# Reading mutations in an antibody against a four-helix bundle

The target is a bacterial four-helix bundle protein: MLRTYQDLKVWQKAYALCLRVYKVTRIFPAEERYGLTSQMRRAAISIPCNIAEGYGRKTRKEYVQALYIAYGFNCVLETHVLWAVYLGYIASEGMKGLEEEIREVERMLKGLISSLESKE

The starting design is an antibody Fv: VH: QVQLVQSGAEVKKPGASVKVSCKGSGYTDNKYIIHWVRQAPGQRLEWIGEIKSSSRITKYNQKFKGRVTLTVDISASTAYMELSSLRSEDTAVYYCARQTMEVVDLIWGQGTLVTVSS VL: DVVMTQSPLSLPVTPGEPASISCRSSQSLVDSDGITWLNWYLQKPGQSPQLLIYGGTLRFSGVPDRFSGSGSGTDFTLKISRVEAEDVGVYYCMQDLQDPFTFGQGTKVEIK

Structure prediction before any mutation:
Amino acid sequence: MLRTYQDLKVWQKAYALCLRVYKVTRIFPAEERYGLTSQMRRAAISIPCNIAEGYGRKTRKEYVQALYIAYGFNCVLETHVLWAVYLGYIASEGMKGLEEEIREVERMLKGLISSLESKE
Amino acid sequence: QVQLVQSGAEVKKPGASVKVSCKGSGYTDNKYIIHWVRQAPGQRLEWIGEIKSSSRITKYNQKFKGRVTLTVDISASTAYMELSSLRSEDTAVYYCARQTMEVVDLIWGQGTLVTVSS
Amino acid sequence: DVVMTQSPLSLPVTPGEPASISCRSSQSLVDSDGITWLNWYLQKPGQSPQLLIYGGTLRFSGVPDRFSGSGSGTDFTLKISRVEAEDVGVYYCMQDLQDPFTFGQGTKVEIK
Repeated sequence: MLRTYQDLKVWQKAYALCLRVYKVTRIFPAEERYGLTSQMRRAAISIPCNIAEGYGRKTRKEYVQALYIAYGFNCVLETHVLWAVYLGYIASEGMKGLEEEIREVERMLKGLISSLESKE
Repeated sequence: QVQLVQSGAEVKKPGASVKVSCKGSGYTDNKYIIHWVRQAPGQRLEWIGEIKSSSRITKYNQKFKGRVTLTVDISASTAYMELSSLRSEDTAVYYCARQTMEVVDLIWGQGTLVTVSS
Repeated sequence: DVVMTQSPLSLPVTPGEPASISCRSSQSLVDSDGITWLNWYLQKPGQSPQLLIYGGTLRFSGVPDRFSGSGSGTDFTLKISRVEAEDVGVYYCMQDLQDPFTFGQGTKVEIK
């Protein structure tokens, strides 16, 4: 039985993904402080924040809507990772771990949304 | 496999300087942060500072400001920490630790004992 | 500087028994985005420190599930549900919220 949004596995994975993004972006050039670094960090933190907000919503429909917003931020984060690779901030080999964690969060969000939408 | 190998133990007199090297191998990436940490006998770990490899930007613990210089030689895959105006209180094991974009954790060197005695 | 205070400083344990280590910081380690910047390291005899827990509660890859982190704000706990012989060493909490990064005094865990 879930007692808080922090018991949700998808929230735990999204939180871990945030920490990875914050640590990885420490290596980025200082010129990106208010650019790509800031944008990546905001997209990353928005994922667990929207999961938490949705968990606190009154209706299942509102919960699902917040989960779709979290899913959207997960996609934005992936786009930022690809851009960081293009710019040479993340080596192609180094992006693999980030991509795997992004995929895992995506699968878990899809699964939770599907479960909530198909209830009778 | 990323490894960091540090230079050997040193014995110095008060007022001297020491330069510890930290050579890496197994890197696939030349963009990293090297942290330096020391541990005096029976004391807690103490962060000295960090250097970003590509930009050479440094941050220093203010306790060491003016006495510590961090540098990096990217072509040799080697980072250096130089500590000047040594005192007996600087006797410690000095560690380098590397943060790369592939890992959340740090990769640590084996440590270098620096002994300061008169 | 953020002061990190651990207790106990020495913790003799019997194998198979639980262990608990406390860490208190002089200021909150939770940033404005709700991220906790508290880490737990183990330094085994003759070895460099190795990461166990980051983000206050997240187990680093390859760390056994008998290790768990909890707490928030200024009070944090590392628990080992069943201590094994290989867990001997000095445990440190460390904050990386602000410079300088600071460590606790260490907790020496040893088999009695």

Antibody residues are marked HC (heavy chain) or LC (light chain) and numbered sequentially along each chain. Residues without a prefix belong to the target. All structures and binding outcomes here come from computation, and none is measured.

The site is largely helical. The light chain covers a hydrophobic patch formed by Y15, A16, L19, Y22 and I45, while the heavy chain meets R26, I27 and the loop from G88 to I90. Between these patches, LC D96 forms a salt bridge with K23, as HC E50 does with R26.

## Step 1: HC H35A and LC L58I

The first variant modeled pairs HC H35A with LC L58I, and it appears to impair binding severely. In the starting design, HC H35 only grazes R26, while LC L58 in CDR-L2 rests against Y15 and A16. Alanine may leave a cavity, and isoleucine, which branches closer to the backbone, may fit the helix poorly. The variant has no reliable pose to test either idea, and both mutations are dropped.

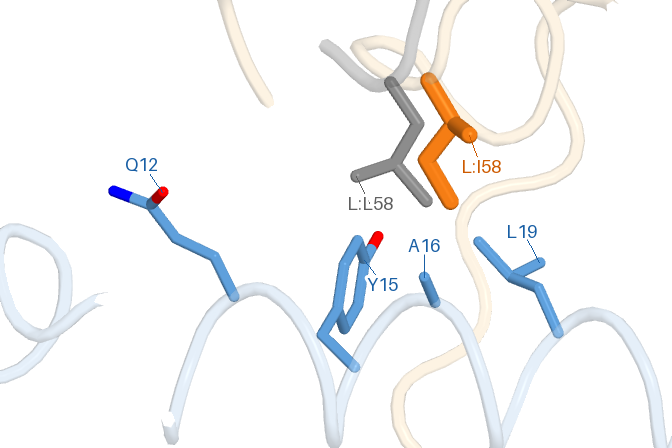
LC L58I is overlaid on the earlier pose near Y15 and A16, with the old side chain gray, the new one orange and target residues blue. Throughout, dashed lines are the polar contacts of just the one model drawn; a bond that most other predictions lack is treated as absent in the text.

## Step 2: HC I33S and LC T57F

HC I33S with LC T57F is a large predicted loss for binding. HC I33 in CDR-H1 lies against R26 and I27, whereas LC T57 has no consistent partner on the target. The variant cannot be placed with confidence. Small, polar serine plausibly gives up useful packing, though the bulky phenylalanine could also disturb CDR-L2. The starting design stays.

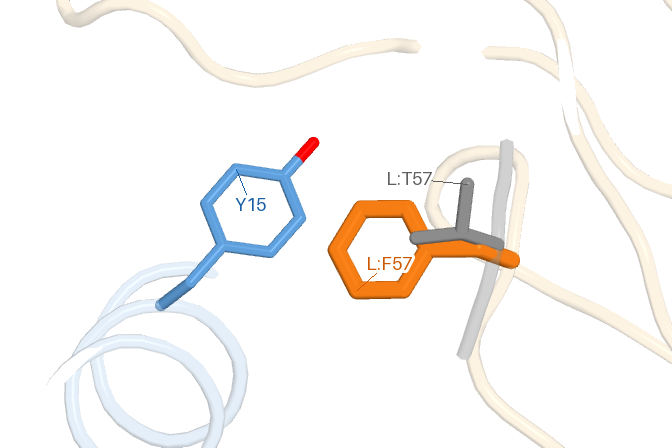
LC T57F is shown with Y15, superimposed on the earlier pose.

## Step 3: LC I35V and LC T36H

By the model's reckoning, the variant with LC I35V and LC T36H binds far more weakly than the best design so far. These CDR-L1 neighbors do different jobs: LC I35 nestles against L19, Y22 and I45, and the backbone of LC T36 hydrogen-bonds to Y15. Valine may underfill the patch, or histidine may shift the loop, but the new contacts are too uncertain to read. Neither is kept.

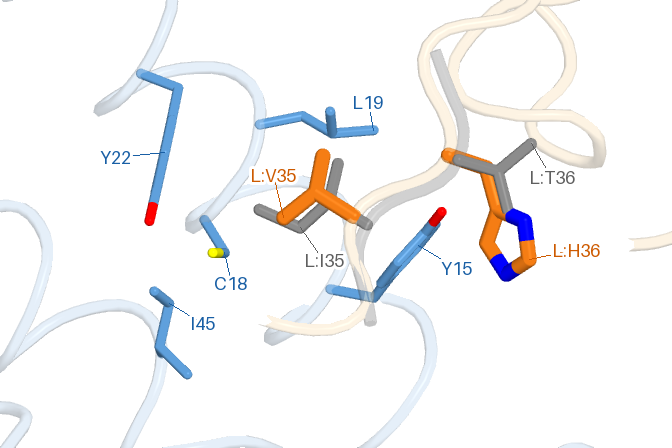
LC I35V and LC T36H are shown with Y15, L19, Y22 and I45.

## Step 4: LC G55L

LC G55L is evaluated for its effect on binding, and the computed call is strongly unfavorable. The backbone of this CDR-L2 glycine hydrogen-bonds to Y15, and no dependable pose emerges with leucine. Having no side chain, glycine lets a loop approach a helix closely, so leucine probably lacks room or distorts the turn. Glycine stays.

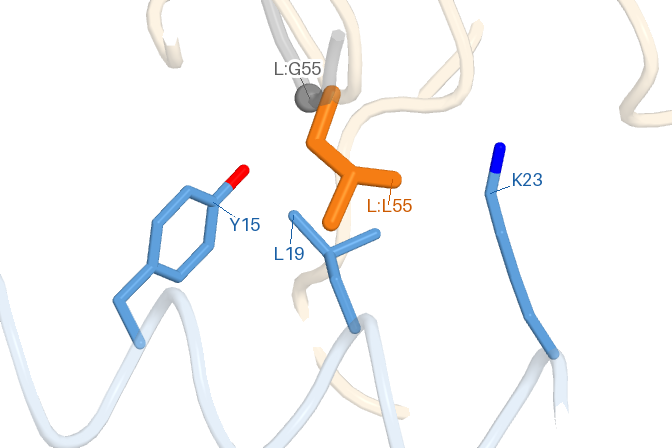
LC G55L is laid onto the earlier pose beside Y15, L19 and K23.

## Step 5: HC I33V and LC L58V

With HC I33V and LC L58V, the predicted bond with the target is much weaker than in the best design so far. Each mutation trims a carbon from a packing residue, the first facing R26 and I27, the second Y15 and A16. The variant's placement is unresolved. Even conservative shortening may loosen a close fit, though the two effects cannot be separated. Both are set aside.

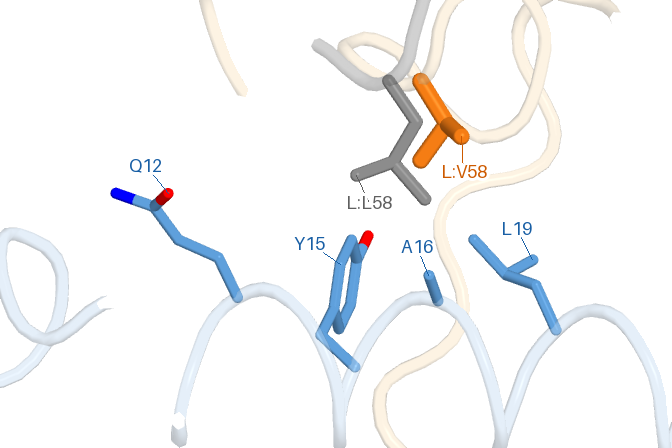
LC L58V is overlaid on the earlier pose with Q12, Y15, A16 and L19.

## Step 6: HC S55D

In the model, the HC S55D variant's engagement with the target likely intensifies. The serine in CDR-H2 makes no lasting contact, but aspartate hydrogen-bonds to the backbone of A30. Nearby, HC K52 gains packing against I27 and a hydrogen bond to the F28 backbone, and HC S54 bonds to the I27 backbone. HC K31 loses its bond to G88.

A carboxylate is a good acceptor for an exposed backbone NH, and this anchor seems to settle the whole loop against the target. The variant becomes the best design so far.

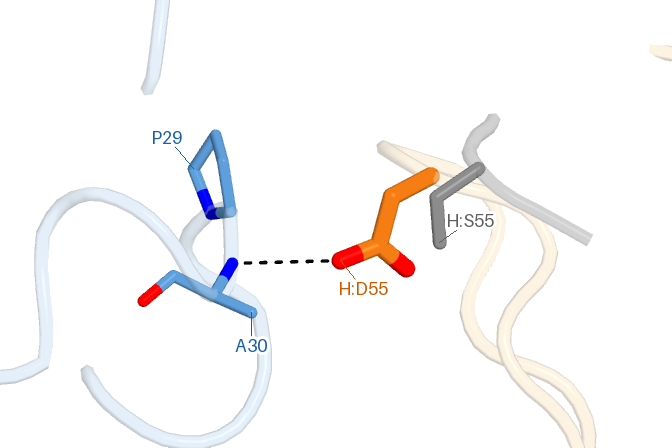
HC S55D is shown with P29 and A30.

## Step 7: HC I33T

What is modeled here is HC I33T, and it appears to impair binding greatly. Where isoleucine presses against R26 and I27, threonine only brushes them. HC Q99 also loses a hydrogen bond to R26, although HC K31 gains packing against Y89. Threonine keeps the branching but is shorter and more polar. This suggests a need for isoleucine's full hydrophobic bulk, consistent with the serine and valine variants. Isoleucine is retained.

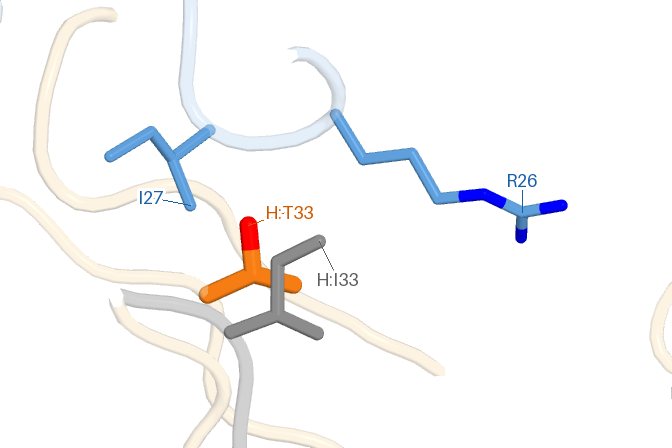
HC I33T is shown beside R26 and I27.

## Step 8: HC M101L

HC M101L is predicted to be roughly binding-neutral. This CDR-H3 methionine lies among V24, I27, F28 and I90, and its backbone hydrogen-bonds to R20. Leucine keeps that bond and the packing with I27 and I90 but gives up the rest, and HC S54 stops packing against P29. The surviving contacts may be the ones that matter most. With no clear gain, methionine stays.

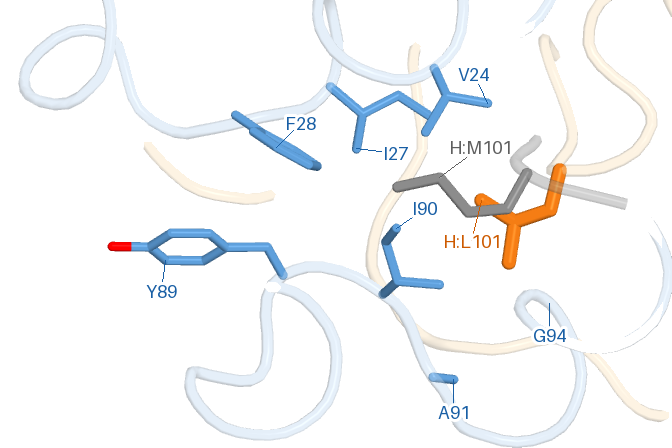
HC M101L is shown among V24, I27, F28, Y89 and I90.

## Step 9: HC K31G and LC G55A

The model rates the variant with HC K31G and LC G55A a far weaker binder than the best design so far. HC K31 lightly touches I27, G88 and Y89, and glycine keeps only the faint I27 contact. LC A55 loses the backbone hydrogen bond to Y15 and merely skims L19. Elsewhere, HC M101 reaches G94, and HC Q99 loses its bond to R26.

Given step 4, even a methyl group may be too much at LC position 55, although added flexibility in CDR-H1 could contribute. Neither mutation carries forward.

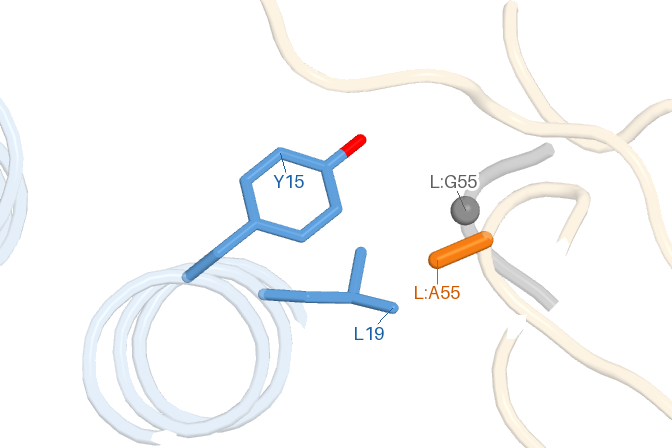
LC G55A is shown with Y15 and L19.

## Step 10: HC D55P and LC I35M

HC D55P and LC I35M are evaluated together, and the prediction for binding is very unfavorable. Proline cannot supply the side-chain hydrogen bond that HC D55 makes to A30, and it constrains the backbone. Methionine puts a longer, more flexible chain where LC I35 fits against L19, Y22 and I45. Either could be responsible, and there is no trustworthy pose to inspect. Both are discarded.

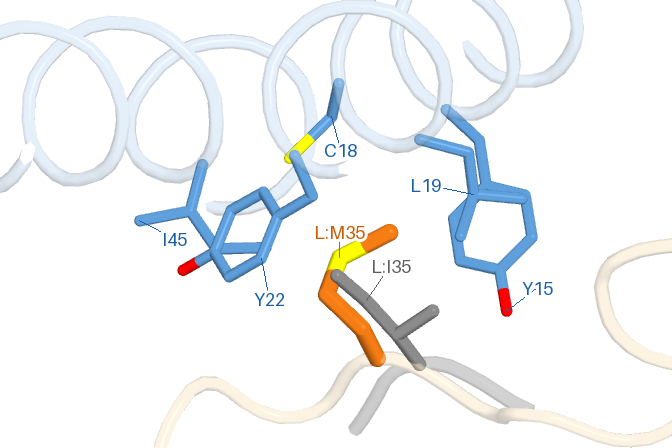
LC I35M is shown with Y15, L19, Y22 and I45.

## Step 11: HC K31H

In the HC K31H variant, the modeled bond with the target is about as strong as in the best design so far. Histidine replaces lysine's glancing contacts with a hydrogen bond to the G88 backbone and packing against Y89. Added contacts need not bring a benefit, perhaps because at an interface's edge they largely replace interactions with water. Lysine remains.

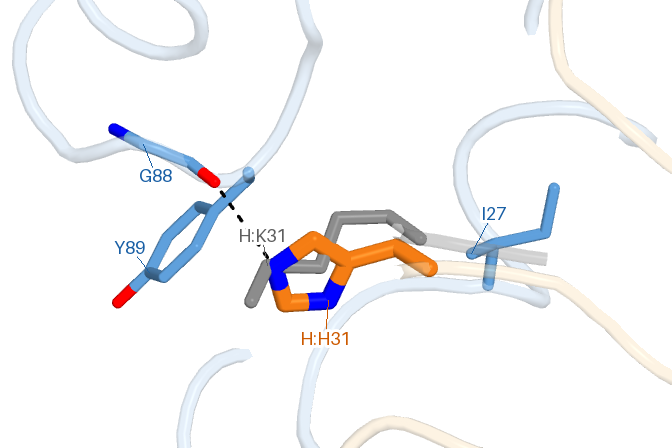
HC K31H is shown near I27, G88 and Y89.

## Step 12: HC T28R and HC K52V

With HC T28R and HC K52V, engagement with the target is expected to fade. HC position 28 only grazes E93 before and after, so arginine gains no salt bridge. HC V52 still lies against I27 but cannot make lysine's hydrogen bonds to the backbones of R26 and F28. Also lost are the HC Q99 bond to R26 and the packing of HC S54 with P29 and LC W37 with K23. Removal of lysine's amino group is the likelier cause, though it is not tested alone. The pair is dropped.

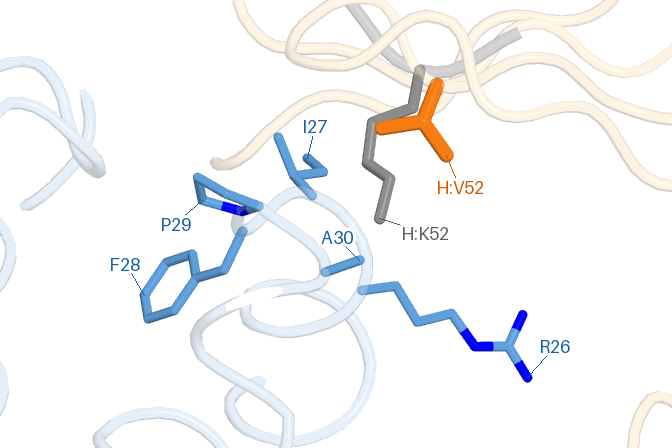
HC K52V is shown with R26, I27, F28, P29 and A30.

## Step 13: HC V104I and LC D99F

The modeled change is HC V104I with LC D99F, and it appears to enhance binding. In CDR-H3, HC V104 rests against R20, and isoleucine extends that contact to K23, plausibly using the hydrocarbon stems of these charged residues. In CDR-L3, an aspartate with no stable contact becomes a phenylalanine that just reaches R26. A close approach between the positive charges of HC K59 and R26 also disappears. Better packing and less repulsion may both help, and the mutations enter the best design so far together.

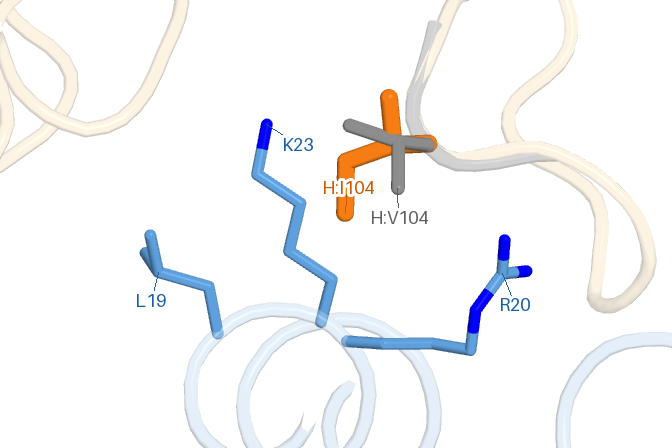
HC V104I is shown beside L19, R20 and K23.

## Step 14: HC S54V and HC V103S

HC S54V with HC V103S is a predicted gain for binding. HC V54 gives up serine's hydrogen bond to the I27 backbone but stays against P29, whose nonpolar ring may suit valine better. HC position 103 hardly contacts R20 in either form. HC K31 gains packing with Y89, while HC I104 loses it with R20 and LC W37 with K23. These mixed changes do not clearly explain the gain. Both mutations are kept.

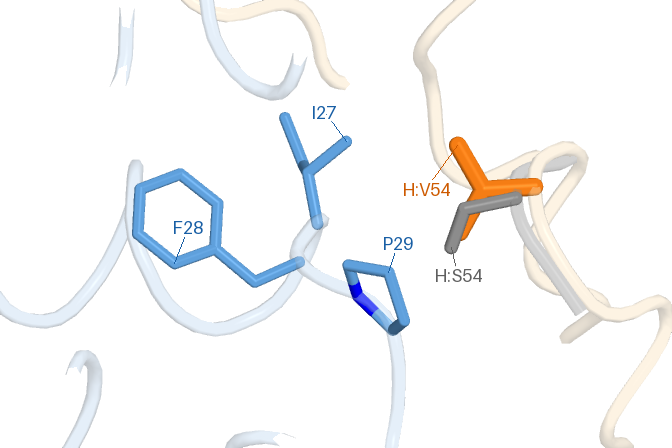
HC S54V is shown with I27, F28 and P29.

## The resulting design

The best design overall is the step 14 variant: VH: QVQLVQSGAEVKKPGASVKVSCKGSGYTDNKYIIHWVRQAPGQRLEWIGEIKSVDRITKYNQKFKGRVTLTVDISASTAYMELSSLRSEDTAVYYCARQTMESIDLIWGQGTLVTVSS VL: DVVMTQSPLSLPVTPGEPASISCRSSQSLVDSDGITWLNWYLQKPGQSPQLLIYGGTLRFSGVPDRFSGSGSGTDFTLKISRVEAEDVGVYYCMQDLQFPFTFGQGTKVEIK

It carries HC S54V, HC S55D, HC V103S, HC V104I and LC D99F. Its interface is modeled with confidence, and it is predicted to bind far better than the starting design.

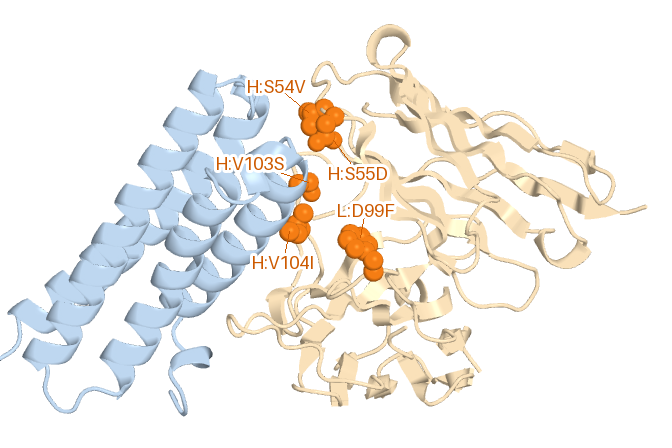
The final complex shows the target in pale blue and the antibody in pale orange, with side chains that differ from the start as orange spheres.

## What this target wants from a binder

Around Y15, L19 and Y22, the predictions favor a close-fitting light chain. Glycine at LC position 55 appears to let the backbone reach Y15, while LC I35, LC W37, LC Y54 and LC L58 provide hydrophobic cover. Variants replacing LC I35 or LC L58 fare poorly, though each carries a second mutation. The acidic LC D96 and HC E50 pair with K23 and R26 in both the starting and final designs, but are never varied.

From R26 to A30, the predictions favor isoleucine at HC position 33 and side chains that hydrogen-bond to the target's backbone, as HC K52 and HC D55 do. Hydrophobic HC V54 and HC I104 belong to favored pairs, with HC S103 and LC F99 respectively. HC position 101 accepts methionine or leucine, and HC position 31 lysine or histidine.

The predictions argue most clearly against a smaller or polar residue at HC position 33 and added bulk at LC position 55. More tentatively, they discourage removing the backbone-binding groups of HC K52 and HC D55.